User: The target is a DUF1653 domain-containing protein from Bacteria candidate phyla.

Target sequence: MPSLKTGIYQHYKGKHCKVLGLAKHSETGEVLVIYQNCEVSDEEIPLRARPYKPFFGTIEQNGKEIPRFVYQGNKPEK

Starting binder: MRRRYRRAANPNGISLYEREAPGGEIRPLSLFMPDPRTGRPVEFEIVPWSEEIRRALLARQVRAIAARGRPLEIEPQ

Backbone model:
């Protein structure tokens, strides 16, 4: 399993998600990042998964390459 | 395995189990479901970051199965 910093990440469009762990597809070995959207308050939301490499990949914005998700830490004061 | 966390049978063949782990290690979860991409049965091994997260993931997955029948959603890329 690759390394992972759990906590809050910010998507380049501004929304936040909480990274909880990893999943592995047992047949292919593909690794996915398991997370939840911080913007949704429904207690019964599905867990979201995104392939590891794109999660930590980049996008192009205004001629610059920026991260898709930026680690923010976990909690400021608790 | 008798230690299963499936509370209600989902007609889509979804089940969730805790896997065994050596003492002191966080136990992974095994989620058996139709692969969201192919529709074929697959196992996902879920590796939580901490024991607190494992308990929360387990509870949410069980609730998702009981309420919606889909415990995991995969983003396209």
């Amino acid at each position: 399993m690759p390394s992972l910093k759990t906590g809050i990440y910010q998507h380049y469009k501004g929304k936040h998600c909480k990274v909880l762990g990893l999943a592995k597809h047992s047949e292919t070995g593909e690794v996915l990042v398991i997370y939840q959207n911080c913007e949704v308050s429904d207690e019964e939301i599905p867990l979201r998964a995104r392939p590891y490499k794109p999660f930590f990949g980049t996008i192009e914005q205004n001629g610059k390459e920026i991260p898709r998700f930026v680690y923010q830490g976990n909690k400021p004061e608790k | 395995m008798r230690r299963r966390y499936r509370r209600a049978a989902n007609p889509n063949g979804i089940s969730l189990y805790e896997r065994e782990a050596p003492g002191g290690e966080i136990r992974p979860l095994s989620l058996f479901m139709p692969d969201p991409r192919t529709g074929r049965p697959v196992e996902f091994e879920i590796v939580p970051w901490s024991e607190e997260i494992r308990r929360a993931l387990l509870a949410r997955q069980v609730r998702a199965i009981a309420a919606r029948g889909r415990p995991l959603e995969i983003e396209p890329q």

Expert: None of these binders has been made or tested, so all structures and binding effects are predictions.

User: The first trial is D35L/R70K. Binder D35 hydrogen-bonds to target H25, and R70 grazes target P46. Is the pair predicted to improve binding?

Expert: No, predicted binding is far worse, and no reliable pose emerges. Leucine cannot make aspartate's hydrogen bond, which may matter, but R70K could also contribute. The starting design remains the template.

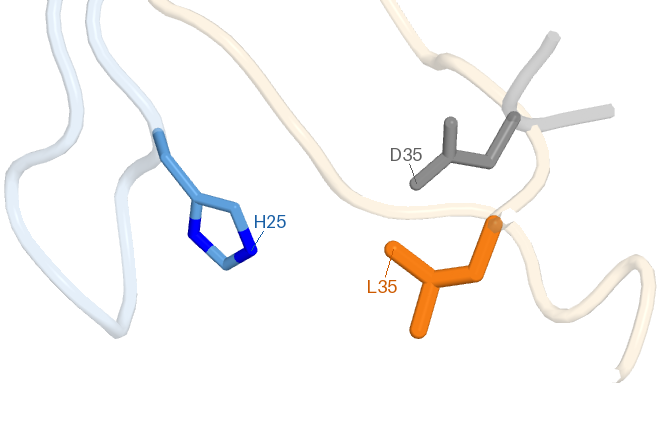
D35L beside target H25, with the old side chain gray, the new one orange and target residues blue. The close-ups each come from a single predicted structure, whose polar contacts are dashed; some don't hold up in repeat predictions, and the text doesn't count them.

User: Next is W49L/A56R/L57I. Loop residue W49 packs against target L4 and T6 and pairs backbones with L20. In the binder's helix, A56 has no steady contact, and L57 touches target L20 and L47. Is the modelled association less stable?

Expert: No, it becomes more stable, and this is the new template. L49 keeps tryptophan's contacts and adds packing on target V19, L20 and G21. R56 hydrogen-bonds to target Q36, despite sitting near positive K18, while I57 touches only L47. Leucine may fit the largely nonpolar patch better, though no mutation is isolated.

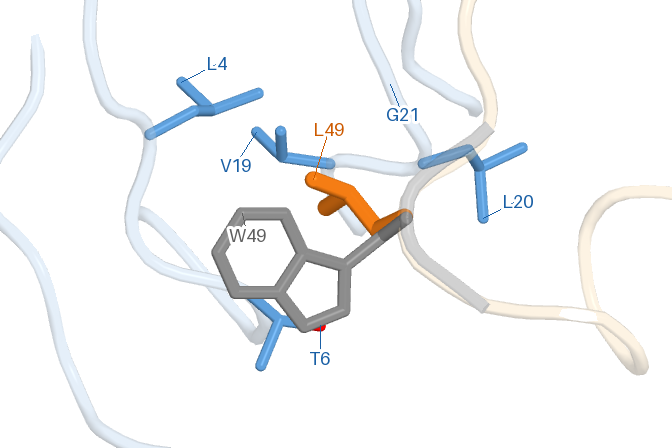
W49L among target L4, T6, V19, L20 and G21.

User: In D35S/F44M/R70E, D35 bonds to target H25, strand residue F44 rests on target H25 and L32, and R70 brushes target P46. Should this variant bind worse than the template?

Expert: Yes, far worse in the prediction, with no dependable pose. Shortening D35 and removing F44's ring may both undermine the packing and bonding around target H25.

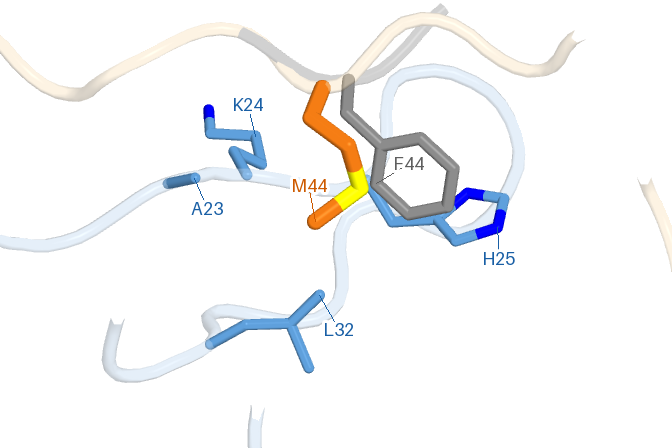
F44M near target A23, K24, H25 and L32.

User: True or false: P48I/L72Q/E73K is predicted to outperform the template. P48 skims target L20 and G21. On the binder's last strand, L72 contacts target A49, while E73 packs on target P46 and pairs backbones with L47 and A49.

Expert: False, it is predicted to underperform badly. The pose shifts: I48 packs and pairs with target L22, while Q72 and K73 have no steady contacts. Replacing proline frees a backbone NH, which may encourage a different strand pairing.

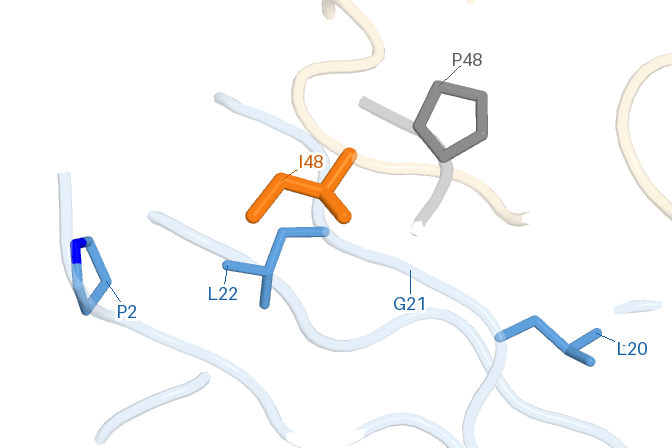
P48I near target P2, L20, G21 and L22.

User: Is predicted binding preserved, improved or reduced after P41F/E73R? P41 only grazes target E27, and E73 lies along target P46, L47 and A49.

Expert: Improved, so both mutations join the template. F41 still only grazes target E27. R73 keeps the earlier contacts and adds packing on target R48, despite their like charges. Arginine's long side chain may supply useful surface, although F41 could contribute too.

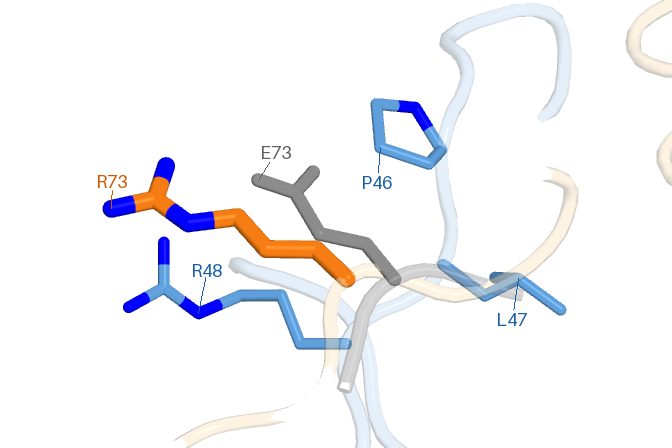
E73R beside target P46, L47 and R48.

User: Is R40F/R56E expected to improve binding? R40 forms a salt bridge with target E27. R56 now forms one with target D42, close to K18.

Expert: No, the prediction is roughly neutral, so the template stays. F40 has no steady contact, but E56 bridges to target K18, and binder E45 to target K24. New charge pairs may offset the lost ones.

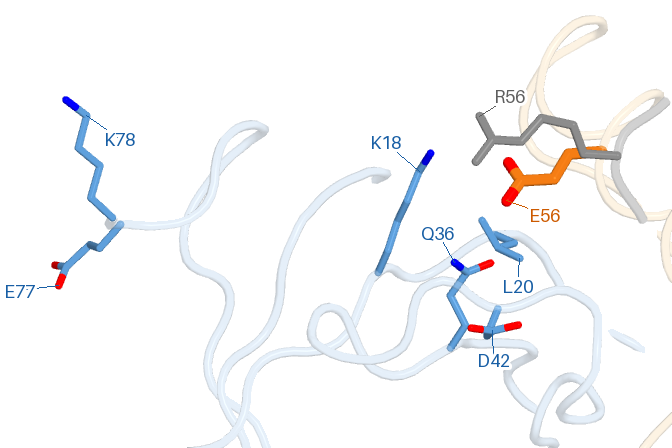
R56E near target K18, L20, Q36 and D42.

User: Does D35Q/R40M make the modelled association less stable? D35 bonds to target H25 near E30, and R40 pairs with target E27.

Expert: Yes, much less stable. Q35 barely reaches target H25 and M40 has no steady partner. Binder R37 also loses target E30, and L49 loses target L20. Since the R40 bridge was dispensable in the previous trial, D35Q is the likelier cause.

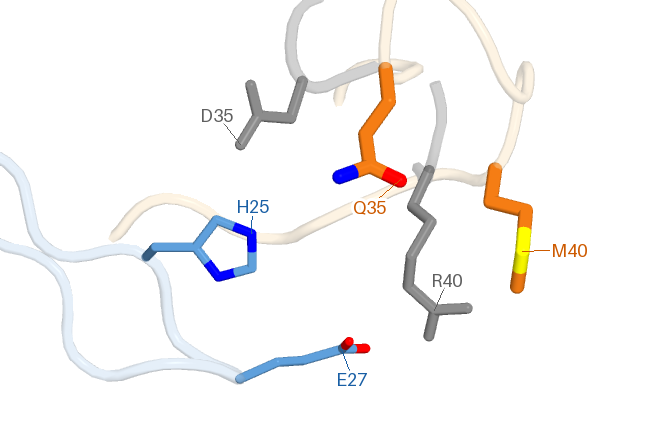
D35Q and R40M with target H25 and E27.

User: E51P/R56A/I57L changes the helix. E51 has no steady contact, R56 bridges to target D42, and I57 packs against target L20 and L47. Should it bind worse?

Expert: Yes, predicted binding is far worse. L57 keeps both contacts, P51 and A56 make none that persist, and binder R73 loses its packing on target P46 and R48. Proline may disturb the helix, or losing the charge at 56 may hurt; the contacts cannot settle it.

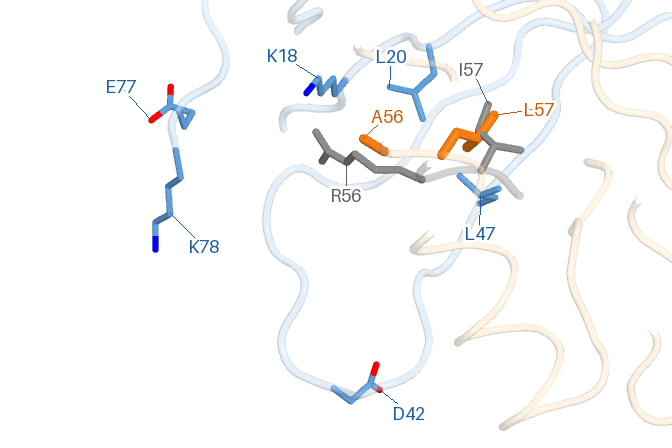
I57L and R56A near target K18, L20, D42 and L47.

User: True or false: R37K/R56K would outperform the template in the prediction. Loop residue R37 pairs with target E30, and R56 with target D42.

Expert: False, the two would tie. K37 keeps the E30 bridge, so lysine seems an adequate substitute. K56 remains near target K18 without bridging to D42, and binder R40 loses target E27, suggesting neither lost bridge is essential.

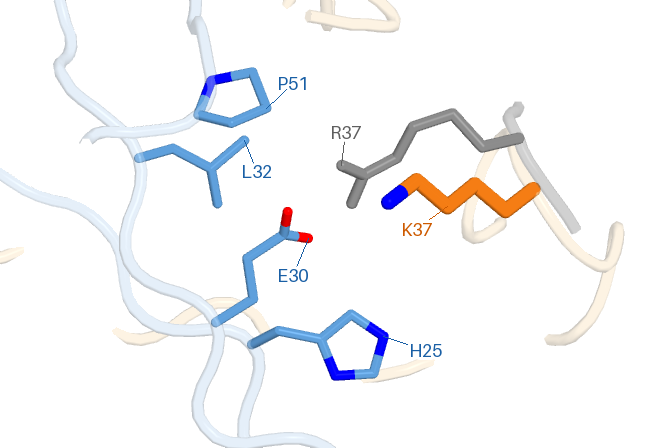
R37K near target H25, E30, L32 and P51.

User: Is modelled binding preserved, improved or reduced after V42A/E45R/I57L? V42 touches target H25 and E27, E45 pairs backbones with target K24, and I57 touches target L20 and L47.

Expert: Preserved. A42 still touches target H25, R45 keeps the backbone pairing, and L57 keeps both contacts. Backbone bonds need no particular side chain, which may explain the tolerated charge reversal. Binder D35 loses its bond to target H25 here, so that bond alone cannot explain the earlier losses.

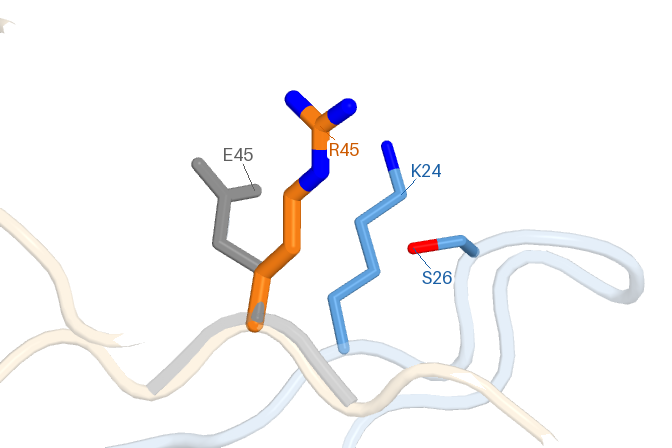
E45R beside target K24 and S26.

User: Is E45K/I57V/P76Y predicted to improve binding? E45 pairs with target K24's backbone, I57 contacts target L20 and L47, and P76, in the binder's tail, brushes target P51.

Expert: No, it comes out about even. K45 and V57 retain those contacts. Y76 packs on target P51, but binder R73 and E75 lose packing on target R48 and R50, perhaps cancelling any gain.

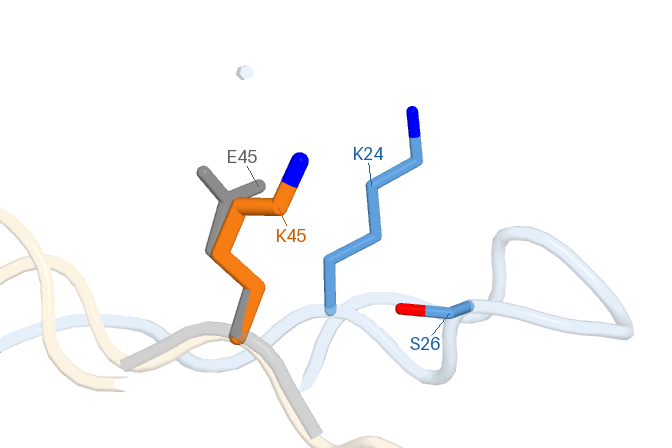
E45K beside target K24 and S26.

User: Does F44N/R63N/L72M destabilize the predicted association? F44 sits on target H25 and L32, helix residue R63 packs on target E43 and bonds to its backbone, and L72 touches target A49.

Expert: Yes, greatly, and no trustworthy pose remains. This second replacement of F44 suggests its ring matters, but the other mutations may share responsibility.

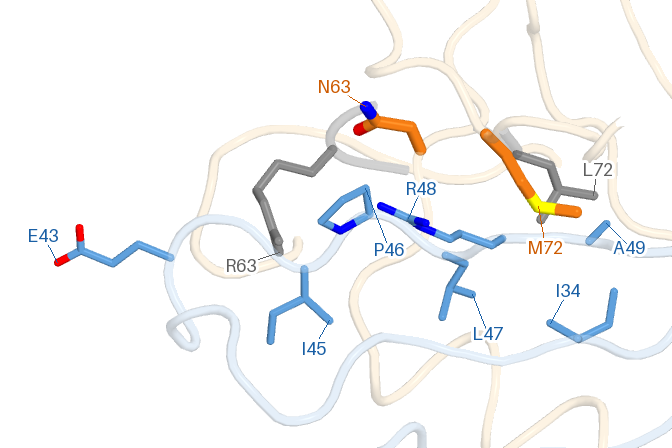
L72M and R63N near target I34, E43, P46, L47 and A49.

User: Should R40W/E45R/R56A bind worse than the template? R40 bridges to target E27, E45 pairs backbones with target K24, and R56 bridges to target D42.

Expert: Yes, it is predicted to be far worse, without a reliable pose. E45R was tolerated earlier, which points toward bulky W40, uncharged A56 or the combination.

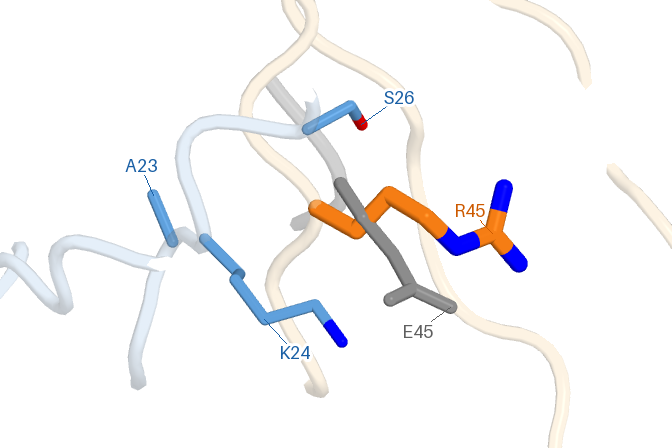
E45R laid onto the template's pose, near target A23, K24 and S26.

User: True or false: V42H/I74V is expected to outperform the template. V42 packs against target H25 and E27, while I74 lightly touches target L32 and A49.

Expert: False, it is expected to fall far short. H42 packs on and hydrogen-bonds to target H25, but binder D35 loses that partner, R37 loses target E30, and L49 loses its bond to target L20. V74 has no steady contact. The larger histidine may crowd a site that accepts valine or alanine.

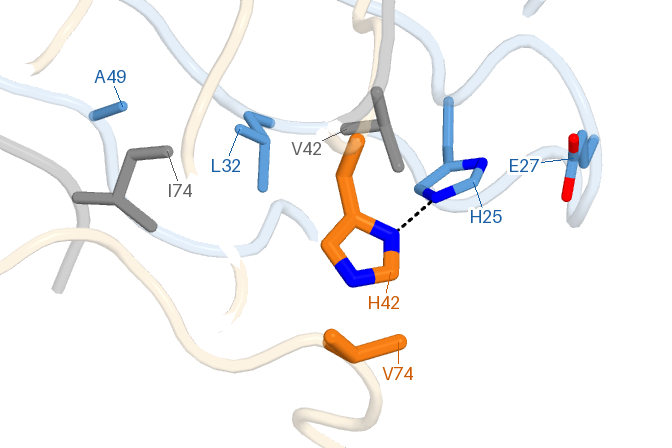
V42H and I74V with target H25, E27, L32 and A49.

User: Is predicted binding preserved, improved or reduced after L49T/I74A? L49 covers target L4, T6 and V19 through G21, and I74 grazes target L32 and A49.

Expert: Sharply reduced, with no dependable pose. Small, polar threonine probably covers that patch less well than leucine or tryptophan, though trimming I74 may add to the loss.

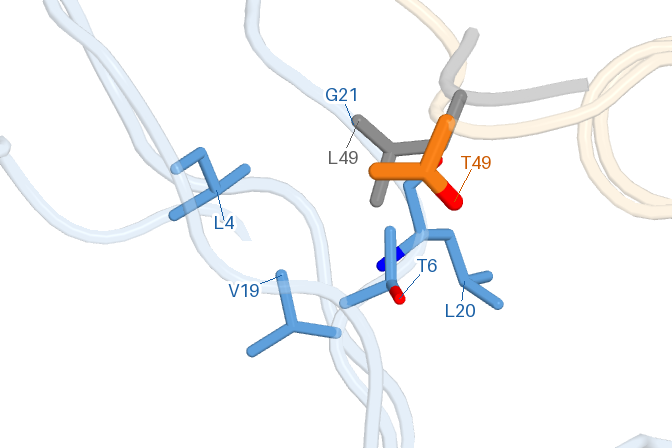
L49T laid onto the template's pose, among target L4, T6, V19, L20 and G21.

User: Is E43R/E45F/V47T expected to improve binding? Along one binder strand, E43 grips target S26 through backbone and side chain, E45 pairs with target K24, and V47 pairs with target L22 and packs on M1.

Expert: No, predicted binding is worse. The backbone pairing survives and F45 packs on target S26. However, R43 loses the side-chain bond and packing there, and T47 loses target M1. These side chains probably add something beyond the strand pairing.

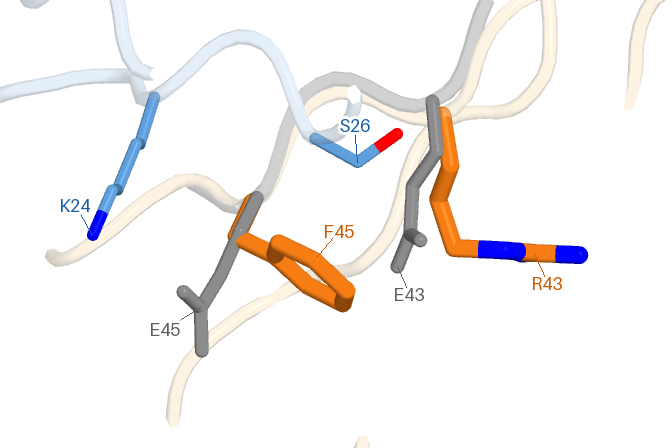
E43R and E45F beside target K24 and S26.

User: Does R37V/I46M/Q77Y make the modelled association less stable? R37 bridges to target E30, strand residue I46 touches target I34, and terminal Q77 bonds to target R50 and packs on P54.

Expert: Yes, much less stable. M46 keeps target I34 and adds A23, and Y77 pairs backbones with target A49 and packs on R50 and P51. V37 has no steady contact. Losing the E30 bridge, which lysine preserved, may outweigh those additions.

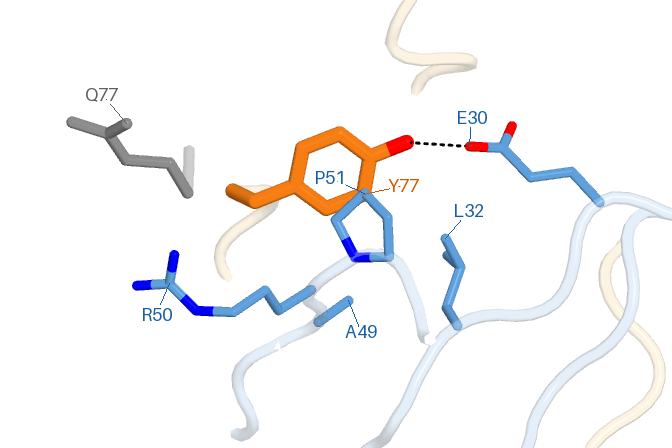
Q77Y, with the old binder laid onto the new pose, near target E30, L32, A49, R50 and P51.

User: Should R56D/I74V bind worse than the template? R56 lies between target K18 and D42, and I74 brushes target L32 and A49.

Expert: No, the prediction is about the same. D56 just reaches target L20, and V74 keeps the light contacts. Position 56 apparently accepts either charge, and tolerance of V74 points to V42H as the main problem in their shared trial.

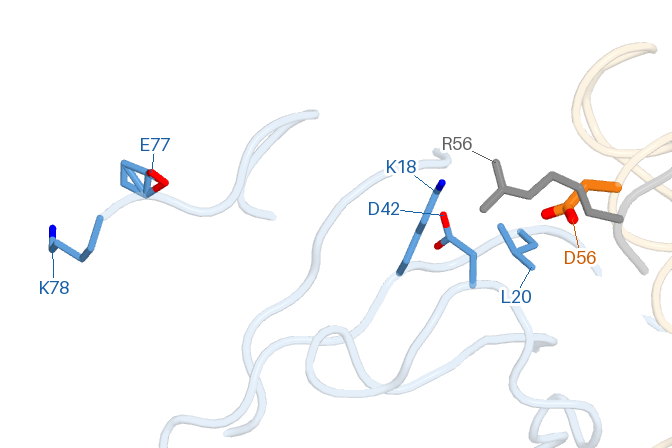
R56D near target K18, L20 and D42.

User: True or false: P48Y/P76Y is predicted to outperform the template. P48 skims target L20 and G21, and P76 skims target P51.

Expert: False, it is predicted to do far worse. The pose shifts, with Y48 packing on target T6 and G21 and pairing with L22, while Y76 has no steady contact. P76Y was tolerated before, and both P48 replacements bring a new L22 bond and a shifted pose, so proline probably helps keep the strand aligned.

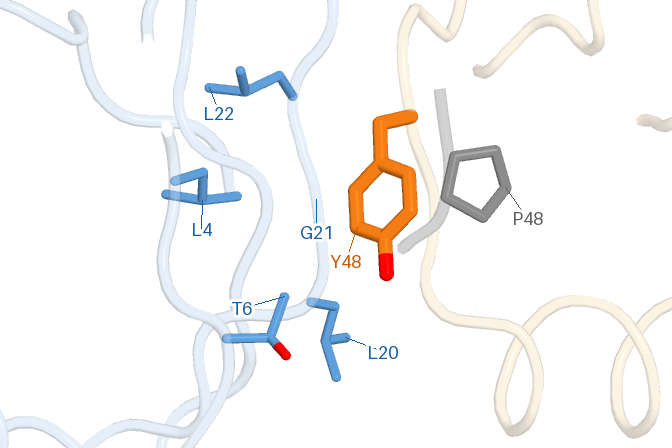
P48Y near target L4, T6, L20, G21 and L22.

User: Which design is best overall, and what does this target want?

Expert: The best carries P41F/W49L/A56R/L57I/E73R. It is predicted to bind far better than the start, with a confidently modelled interface.

Final binder: MRRRYRRAANPNGISLYEREAPGGEIRPLSLFMPDPRTGRFVEFEIVPLSEEIRRRILARQVRAIAARGRPLRIEPQ

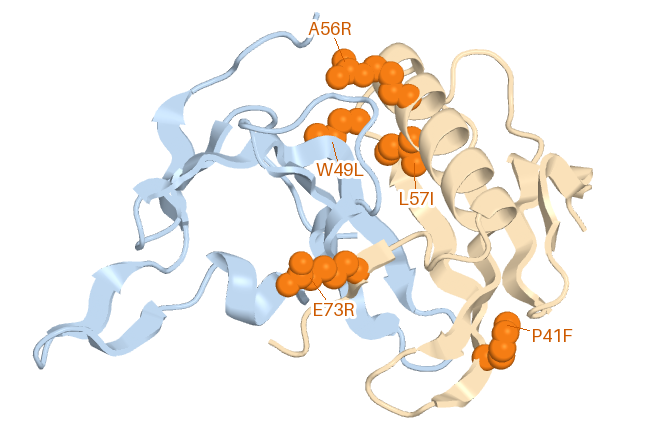
The final complex, with the target pale blue, the binder pale orange and side chains that differ from the start as orange spheres.

The predictions favor two stretches of backbone pairing: binder 43, 45, 47 and 49 with target S26, K24, L22 and L20, and binder 73 and 75 with target L47 and A49. They favor leucine at binder 49, an aliphatic residue at 57 against target L20 and L47, and arginine at 73. Around target H25, they favor binder D35, F44 and a small residue at 42, with a positive charge at 37 for target E30. Binder E43, V47 and P48 also appear worth keeping.

Binder positions 45 and 56 accept either charge. The predictions discourage replacing D35, F44 or P48, enlarging 42, putting a small polar residue at 49, or removing the charge at 37 and possibly 56. Every trial combines mutations, so these preferences remain inferences.